# Shaping a minibinder for a YbaB/EbfC family protein

The target is a YbaB/EbfC family nucleoid-associated protein from Phycisphaerae.

Target sequence: MFDSLKAAGALAGLMKNKEGLKAAGERVRAKLADLRATGQSGGGAVRVTVDGQMKVLEVKLDPALGKHLFAEEGMAELAGNLIAEAVNDALRQSQMMAQRELAREAEAMGLPDMPGLDKLMGG

Starting minibinder, 78 residues: SDDDEDMAEAIKFVLNLYIQMAKFEVNNIKMDMAEAVKHSKDPKATRKEYNKKLKKAEKKLDKLQKKLEKFLKKQAKQ

Here is the predicted structure of the unmutated complex.
């Protein structure tokens, strides 16, 4: 059972500082964009870096894998599957990091928890 | 009035942030399930356990989205 007075106080603080609200939103977006998660597959043969906004920033292929991409039939499909695996690994890590970062920012801003906010909105 | 608009903007900001956090939670559960199923000796049981968590998280996300939608309709009333 959460106290609606705490939620109202937190919202009042946000309203009092309109520039702080905009800055907080921009800070959250910037921190997510600065996050770097690296995923891999094939024992490191493919490495992918993504940011906290789920943008793929880089795909690195081990030269040995690159050599094989066009050497044998079926290797392109294998390489494609390894790339997809590495991308999904990077995205999974980025999602975890982004969730943690958002939670930290919400706590730092003193935002009301959801039950308190729900009561304030009439719930 | 300006105070009503400021309060509405603050509530919208907080709701959108919590919606984004709930979206990440849903996606994290989905990705954890896919990985867990790949390594599971009993994939069917593993899916069942993760789907329980997923349903709860999706319900939370849906509730938040509906609260935002209802709030925006109230604010757009003329």
């Amino acid at each position: 059972m959460f106290d609606s007075l705490k939620a109202a106080g937190a919202l009042a603080g946000l309203m009092k500082n309109k520039e702080g609200l905009k800055a907080a939103g921009e800070r959250v977006r910037a921190k997510l964009a600065d996050l770097r998660a690296t995923g891999q597959s094939g024992g490191g043969a493919v490495r992918v870096t993504v940011d906290g906004q789920m943008k793929v920033l880089e795909v690195k292929l081990d030269p040995a894998l690159g050599k094989h991409l066009f050497a044998e039939e079926g290797m392109a499909e294998l390489a494609g599957n390894l790339i997809a695996e590495a991308v999904n690994d990077a995205l999974r890590q980025s999602q975890m990091m982004a969730q943690r970062e958002l939670a930290r920012e919400a706590e730092a801003m003193g935002l009301p928890d959801m039950p308190g906010l729900d009561k304030l909105m009439g719930g | 009035s300006d105070d009503d608009e400021d309060m509405a903007e603050a509530i919208k900001f907080v709701l959108n942030l919590y919606i984004q956090m709930a979206k990440f939670e849903v996606n994290n559960i989905k990705m954890d399930m896919a990985e867990a199923v790949k390594h599971s000796k009993d994939p069917k049981a593993t899916r069942k356990e993760y789907n329980k968590k997923l349903k709860k998280a999706e319900k939370k996300l849906d509730k938040l989205q509906k609260k935002l939608e209802k709030f925006l309709k109230k604010q757009a009333k003329q």

## The site

The site is largely helical and hydrophobic. The binder's first helix runs from target L11 and M15, past L21 and L102, to a more polar stretch around R92, Q95 and Q99. Its second helix meets target M114, D118 and M121.

Each mutant is compared with the baseline, the best design so far. All structures, and all judgments of stronger, weaker or unchanged binding, are computed rather than measured.

## M31Y + K67H

Binder M31 rests against target L91 and R92, while binder K67 touches target M114 and forms a salt bridge with D118. Swapping both is expected to make little difference, so the starting design remains the baseline.

The tyrosine keeps only target R92. The histidine retains M114, reaches M121 and hydrogen-bonds to D118, perhaps offsetting the lost salt bridge.

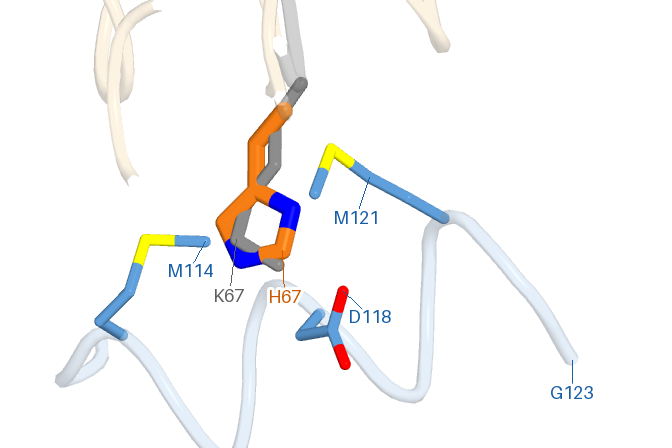
K67H beside target M114, D118, M121 and G123, with the old side chain gray, the new one orange and target residues blue. Each close-up shows one of several predicted models, with close polar atoms joined by dashes; the discussion ignores those that don't recur across predictions.

## L15F + F71A

Binder L15 lies against target M114, L117 and M121, the last of which also meets binder F71. Predicted binding is about the same, and neither swap is kept.

Both new side chains touch target M121, but position 15 loses M114. A ring added on one helix may compensate for a ring removed from the other.

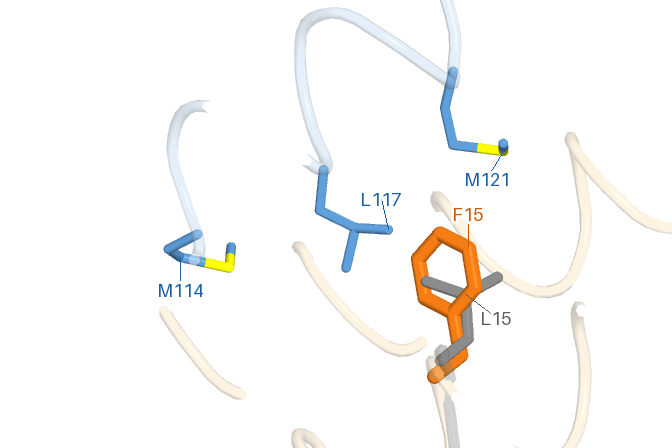
L15F with target M114, L117 and M121.

## Y18F + F24D

Binder Y18 hydrogen-bonds to the backbone of target P112 and contacts P112 and M114. Binder F24 sits among target Q95, A98, Q99 and L102. This mutant is expected to be a far weaker binder and is dropped.

It cannot be placed reliably on the target. Losing the tyrosine hydroxyl could be responsible, as could putting a charge against a partly nonpolar surface.

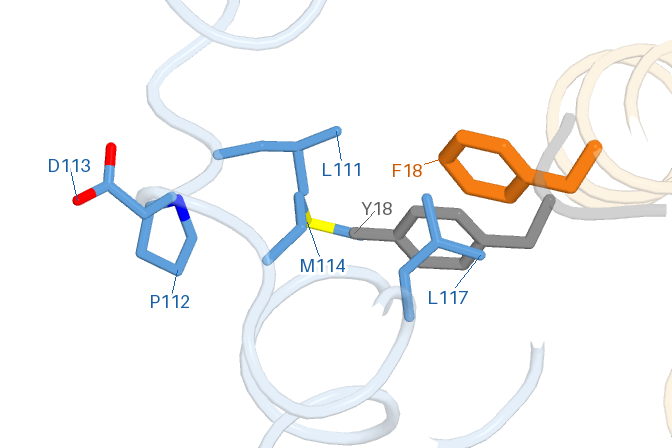
Y18F with target L111, P112, D113, M114 and L117.

## F13A + F71I

The ring of binder F13 covers target L21, A24, G25 and M109, and binder F71 touches target M121. These swaps are expected to hurt, so the baseline stands.

No dependable pose emerges. Small target residues such as A24 and G25 leave room for a ring, which alanine probably cannot fill.

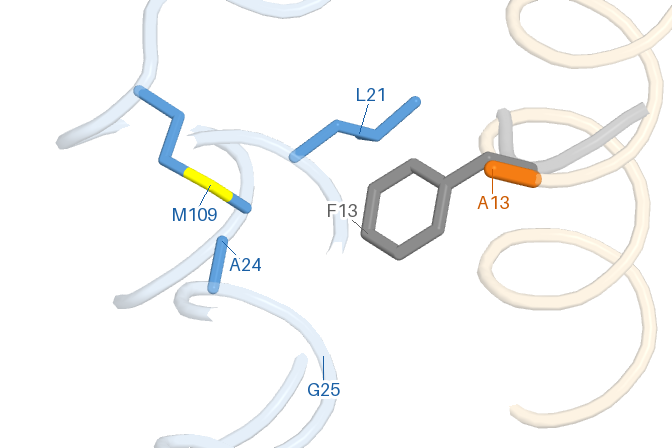
F13A with target L21, A24, G25 and M109.

## V14A + F24H

Binder V14 contacts target L111 and L117, while binder F24 faces target Q95, A98, Q99 and L102. The pair is expected to help, and it enters the baseline.

Alanine keeps the valine's partners. Histidine gives up target L102 but stays against A98 and Q99 and hydrogen-bonds to Q95. A polar ring plausibly suits this glutamine-lined patch, although either swap could supply the gain.

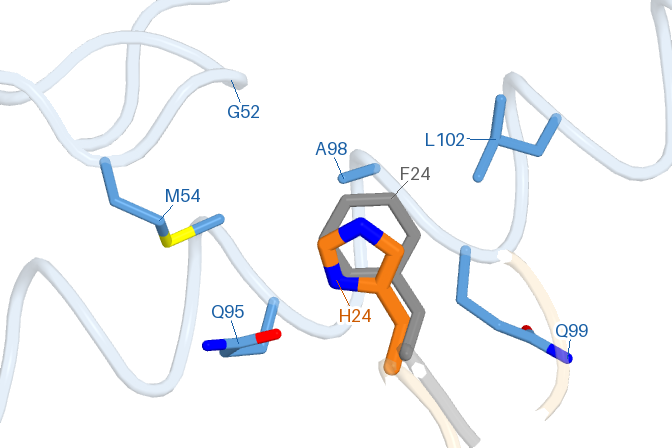
F24H with target G52, M54, Q95, A98, Q99 and L102.

## F13A + D32N

In this baseline, binder F13 reaches target L14 as well as L21, A24, G25 and M109. Binder D32 only grazes target R92. A weaker binder is expected, and the mutant is set aside.

Alanine holds on to target L21 alone, while asparagine remains as peripheral as aspartate. That points to the missing ring as the likelier cause.

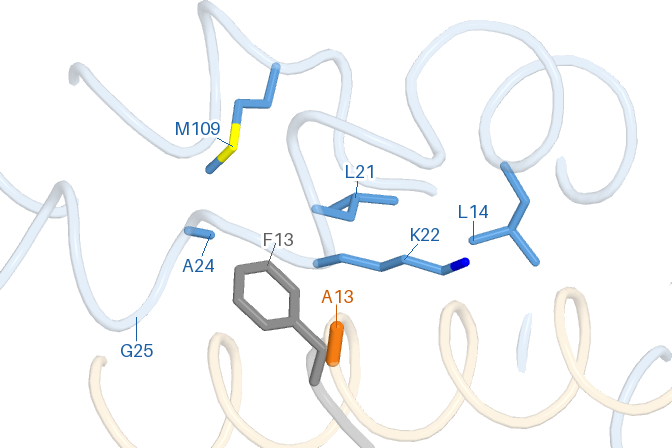
F13A with target L14, L21, K22, A24, G25 and M109.

## D32L + E35V

Both swaps remove binder acids near target R92: D32 brushes it, and E35 forms a salt bridge with it. Together they are expected to hurt badly and are discarded.

The bound arrangement is uncertain. Hydrophobic side chains cannot pair with arginine's charge, so this edge may need acidic or at least polar partners.

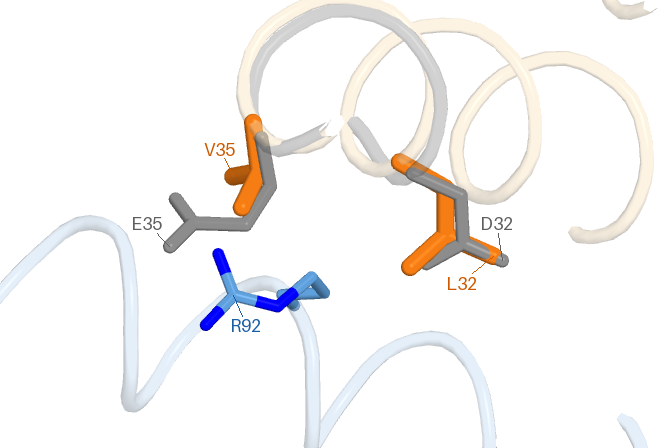
D32L + E35V near target R92, overlaid on the baseline's pose.

## F13W + M31W

Binder F13 occupies the patch around target A24 and G25, and binder M31 lies along target N88, L91 and R92. The double tryptophan mutant is expected to be a much weaker binder, leaving the baseline unchanged.

Binder W13 keeps most of the patch, trading target L14 for L111, which binder A14 no longer touches. Binder W31 loses target L91. The larger rings may disturb the fit at either position.

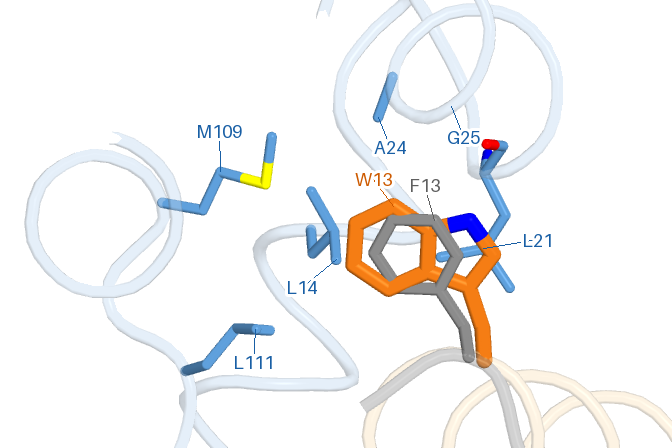
F13W with target L14, L21, A24, G25, M109 and L111.

## E25K + M31L

Binder E25 scarcely reaches target Q99, whereas binder M31 meets target N88, L91 and R92. This mutant is expected to be a stronger binder and becomes the baseline.

Lysine settles against target Q99, and leucine keeps L91 and R92. Binder N27 gains a hydrogen bond to target Q95, while binder N28 shifts its hydrogen bond from the backbone of target M96 to that of R92. Lysine's reach and leucine's compact shape may both contribute.

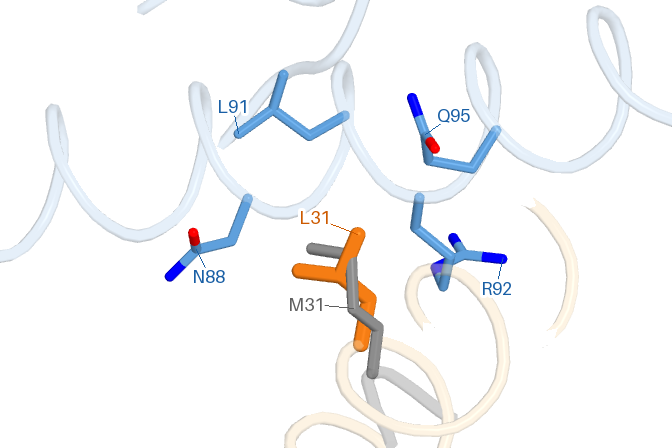
M31L with target N88, L91, R92 and Q95.

## E9H + F13Q

Binder E9 skims target L21, part of the patch covered by binder F13. The swaps are expected to hurt greatly, and neither is carried forward.

Histidine finds target K22, but glutamine retains only L21. Binder D6 gains salt bridges to target K18 and K22, which apparently cannot make up for replacing a hydrophobic ring with an amide.

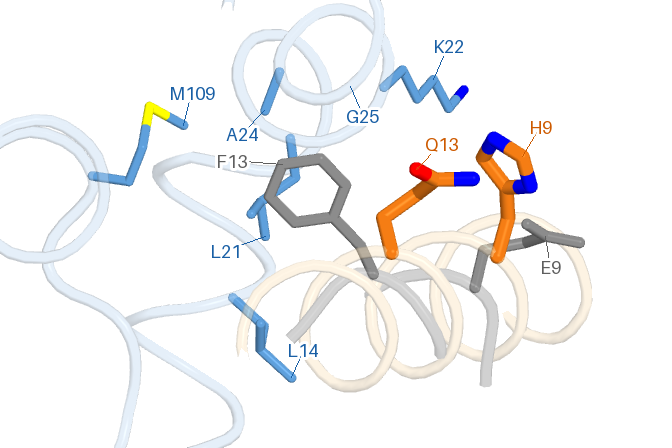
E9H + F13Q with target L14, L21, K22, A24, G25 and M109.

## D6I + L31F

Binder D6 touches target M15, and binder L31 sits against target L91 and R92. The result is expected to be a weaker binder, so the baseline holds.

Isoleucine moves to target N17, and phenylalanine spreads across N88, L91, R92 and Q95. Binder N28 loses its hydrogen bond to the target backbone, but the contacts do not clearly explain the decline.

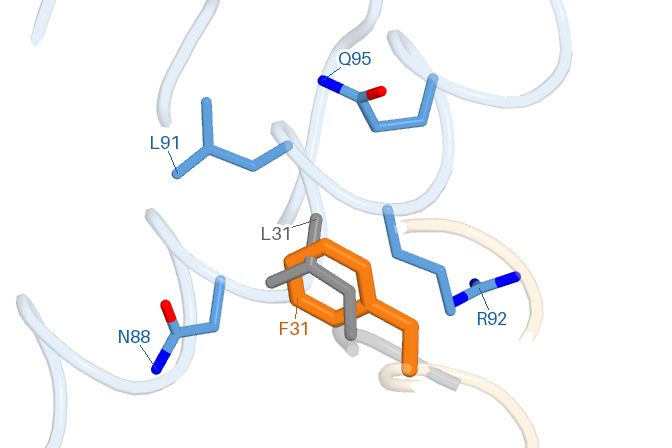
L31F with target N88, L91, R92 and Q95.

## M21I + N28E

Binder M21 contacts target L102 and A103, while binder N28 hydrogen-bonds to the backbone of target R92. Changing both is expected to help, and this mutant takes over as the baseline.

Isoleucine keeps the same partners with a less flexible side chain. Glutamate lies against target M96 and hydrogen-bonds to Q99. Firmer packing, longer reach or both could account for the gain.

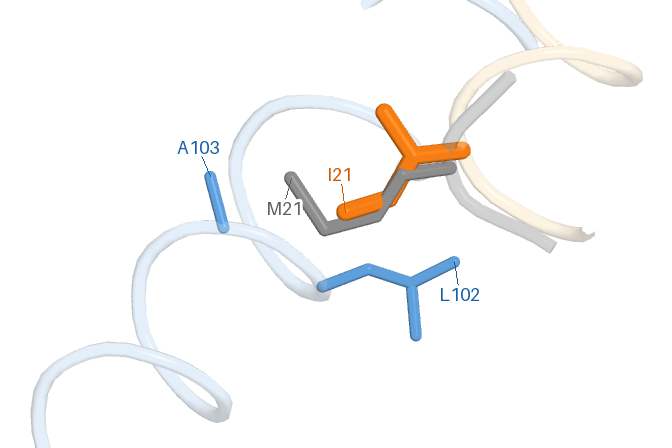
M21I with target L102 and A103.

## Y18A + L31M

Binder Y18 hydrogen-bonds to the backbone of target P112 and leans on M114 and L117. Binder L31 now meets target N88, L91 and R92. A far weaker binder is expected, and the mutant is rejected.

No trustworthy pose is found. Methionine at position 31 was compatible with earlier baselines, so suspicion falls on the loss of tyrosine.

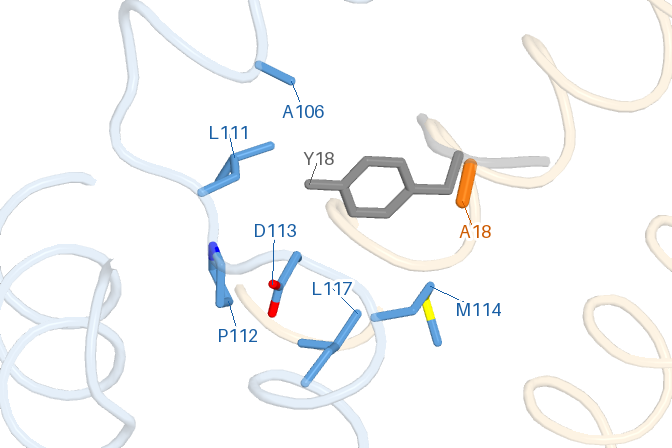
Y18A overlaid on the baseline's pose, near target P112, M114 and L117.

## E9D + Y18L

Binder E9 makes only glancing contact with target L21, while binder Y18 engages target P112, M114 and L117. This pair is expected to hurt severely and is not kept.

Again the pose is unresolved. Leucine has neither a ring nor a hydroxyl, suggesting that hydrophobicity alone is insufficient at position 18.

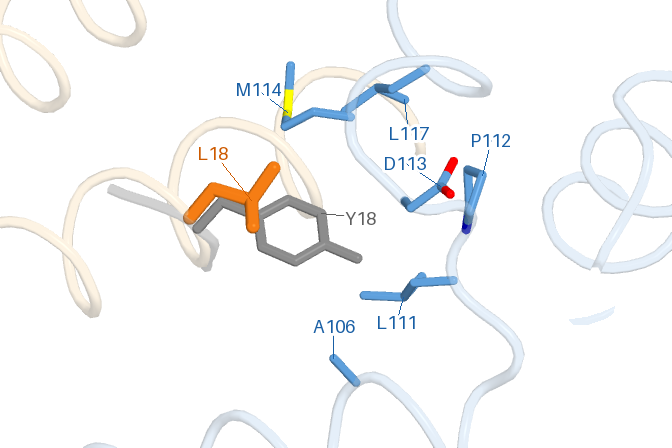
Y18L overlaid on the baseline's pose, near target P112, M114 and L117.

## A10I + E28S

Binder A10 nestles against target L11 and M15. Binder E28 touches target M96 and hydrogen-bonds to Q99. The mutant is expected to be a weaker binder, so the baseline stays.

Isoleucine adds target L14 and L21, while serine reaches only Q95. Binder L15 also loses target M121, and binder Y18 loses target M114. Extra bulk may shift the helix, or the missing glutamate may be the cost.

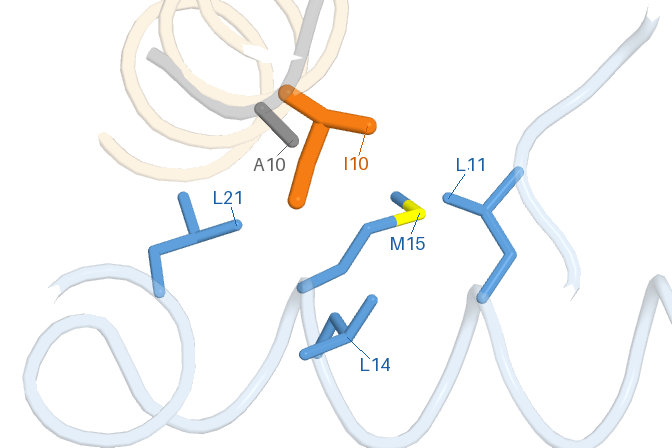
A10I with target L11, L14, M15 and L21.

## I11Y + F13V

Binder I11 fits against target L117, L120 and M121, and binder F13 against target L21, A24, G25 and M109. These swaps are expected to hurt a great deal and are left behind.

Tyrosine loses target L120, and valine keeps only L21. Binder L15 also parts from target L117 and M121. Valine seems too short to replace the ring, though tyrosine may share the blame.

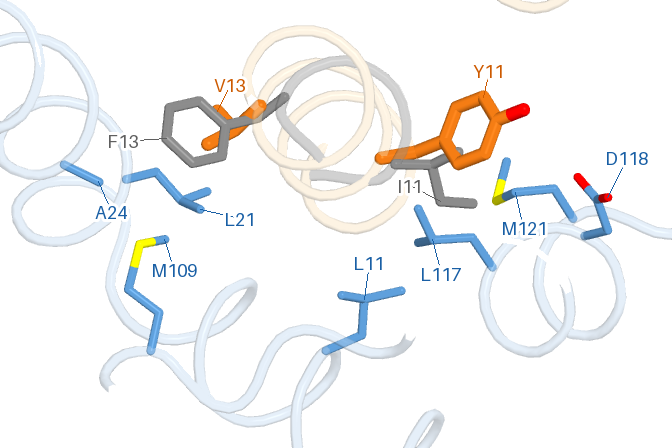
I11Y + F13V with target L21, A24, M109, L117 and M121.

## D6A + I11M

Binder D6 is just within reach of target M15, while binder I11 contacts target L117, L120 and M121. The combination is expected to hurt, and the baseline is retained.

Alanine makes no lasting contact. Methionine keeps the isoleucine's partners and adds target L11, but binder Y18 loses target M114. These small changes leave the cause unclear.

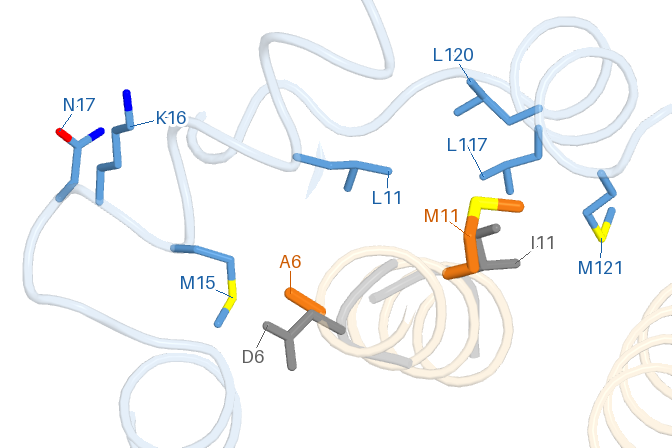
D6A + I11M with target L11, M15, L117, L120 and M121.

## The resulting design

The best design carries V14A + M21I + F24H + E25K + N28E + M31L and is expected to be a far stronger binder than the start.

Final sequence: SDDDEDMAEAIKFALNLYIQIAKHKVNEIKLDMAEAVKHSKDPKATRKEYNKKLKKAEKKLDKLQKKLEKFLKKQAKQ

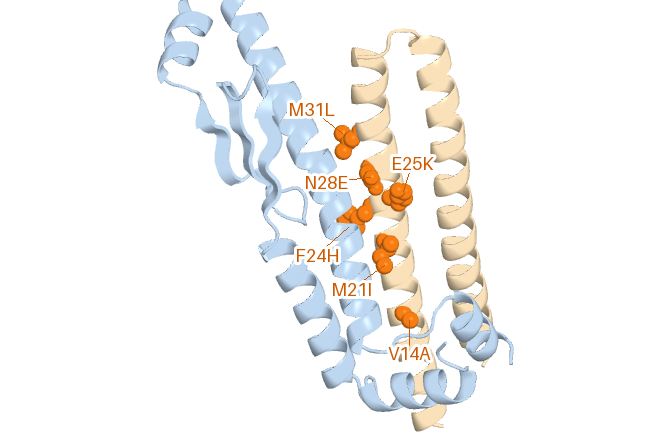
The final complex, with the target pale blue, the binder pale orange and side chains that differ from the start as orange spheres.

## What this target wants

The predictions favor phenylalanine at binder position 13, over target A24 and G25, and tyrosine at 18, hydrogen-bonded to the backbone of target P112. Every mutant replacing either fares worse, although each also carries another swap. Around them, binder A10, I11, A14, L15, L17 and I21 form a hydrophobic face, supported by L64, K67 and F71 on the second helix.

Near target Q95 and Q99, the predictions favor polar side chains: binder H24, K25, N27 and E28. Beside target L91 and R92, they favor leucine at binder position 31, with the acids at 32 and 35 left in place.

They argue against shrinking or enlarging binder F13, removing the hydroxyl or ring of Y18, and making both 32 and 35 hydrophobic. Aspartate at 24 and extra bulk at 10 are also suspect, and no mutant with a ring at 31 improves on its baseline. Touching more of the target does not by itself strengthen predicted binding.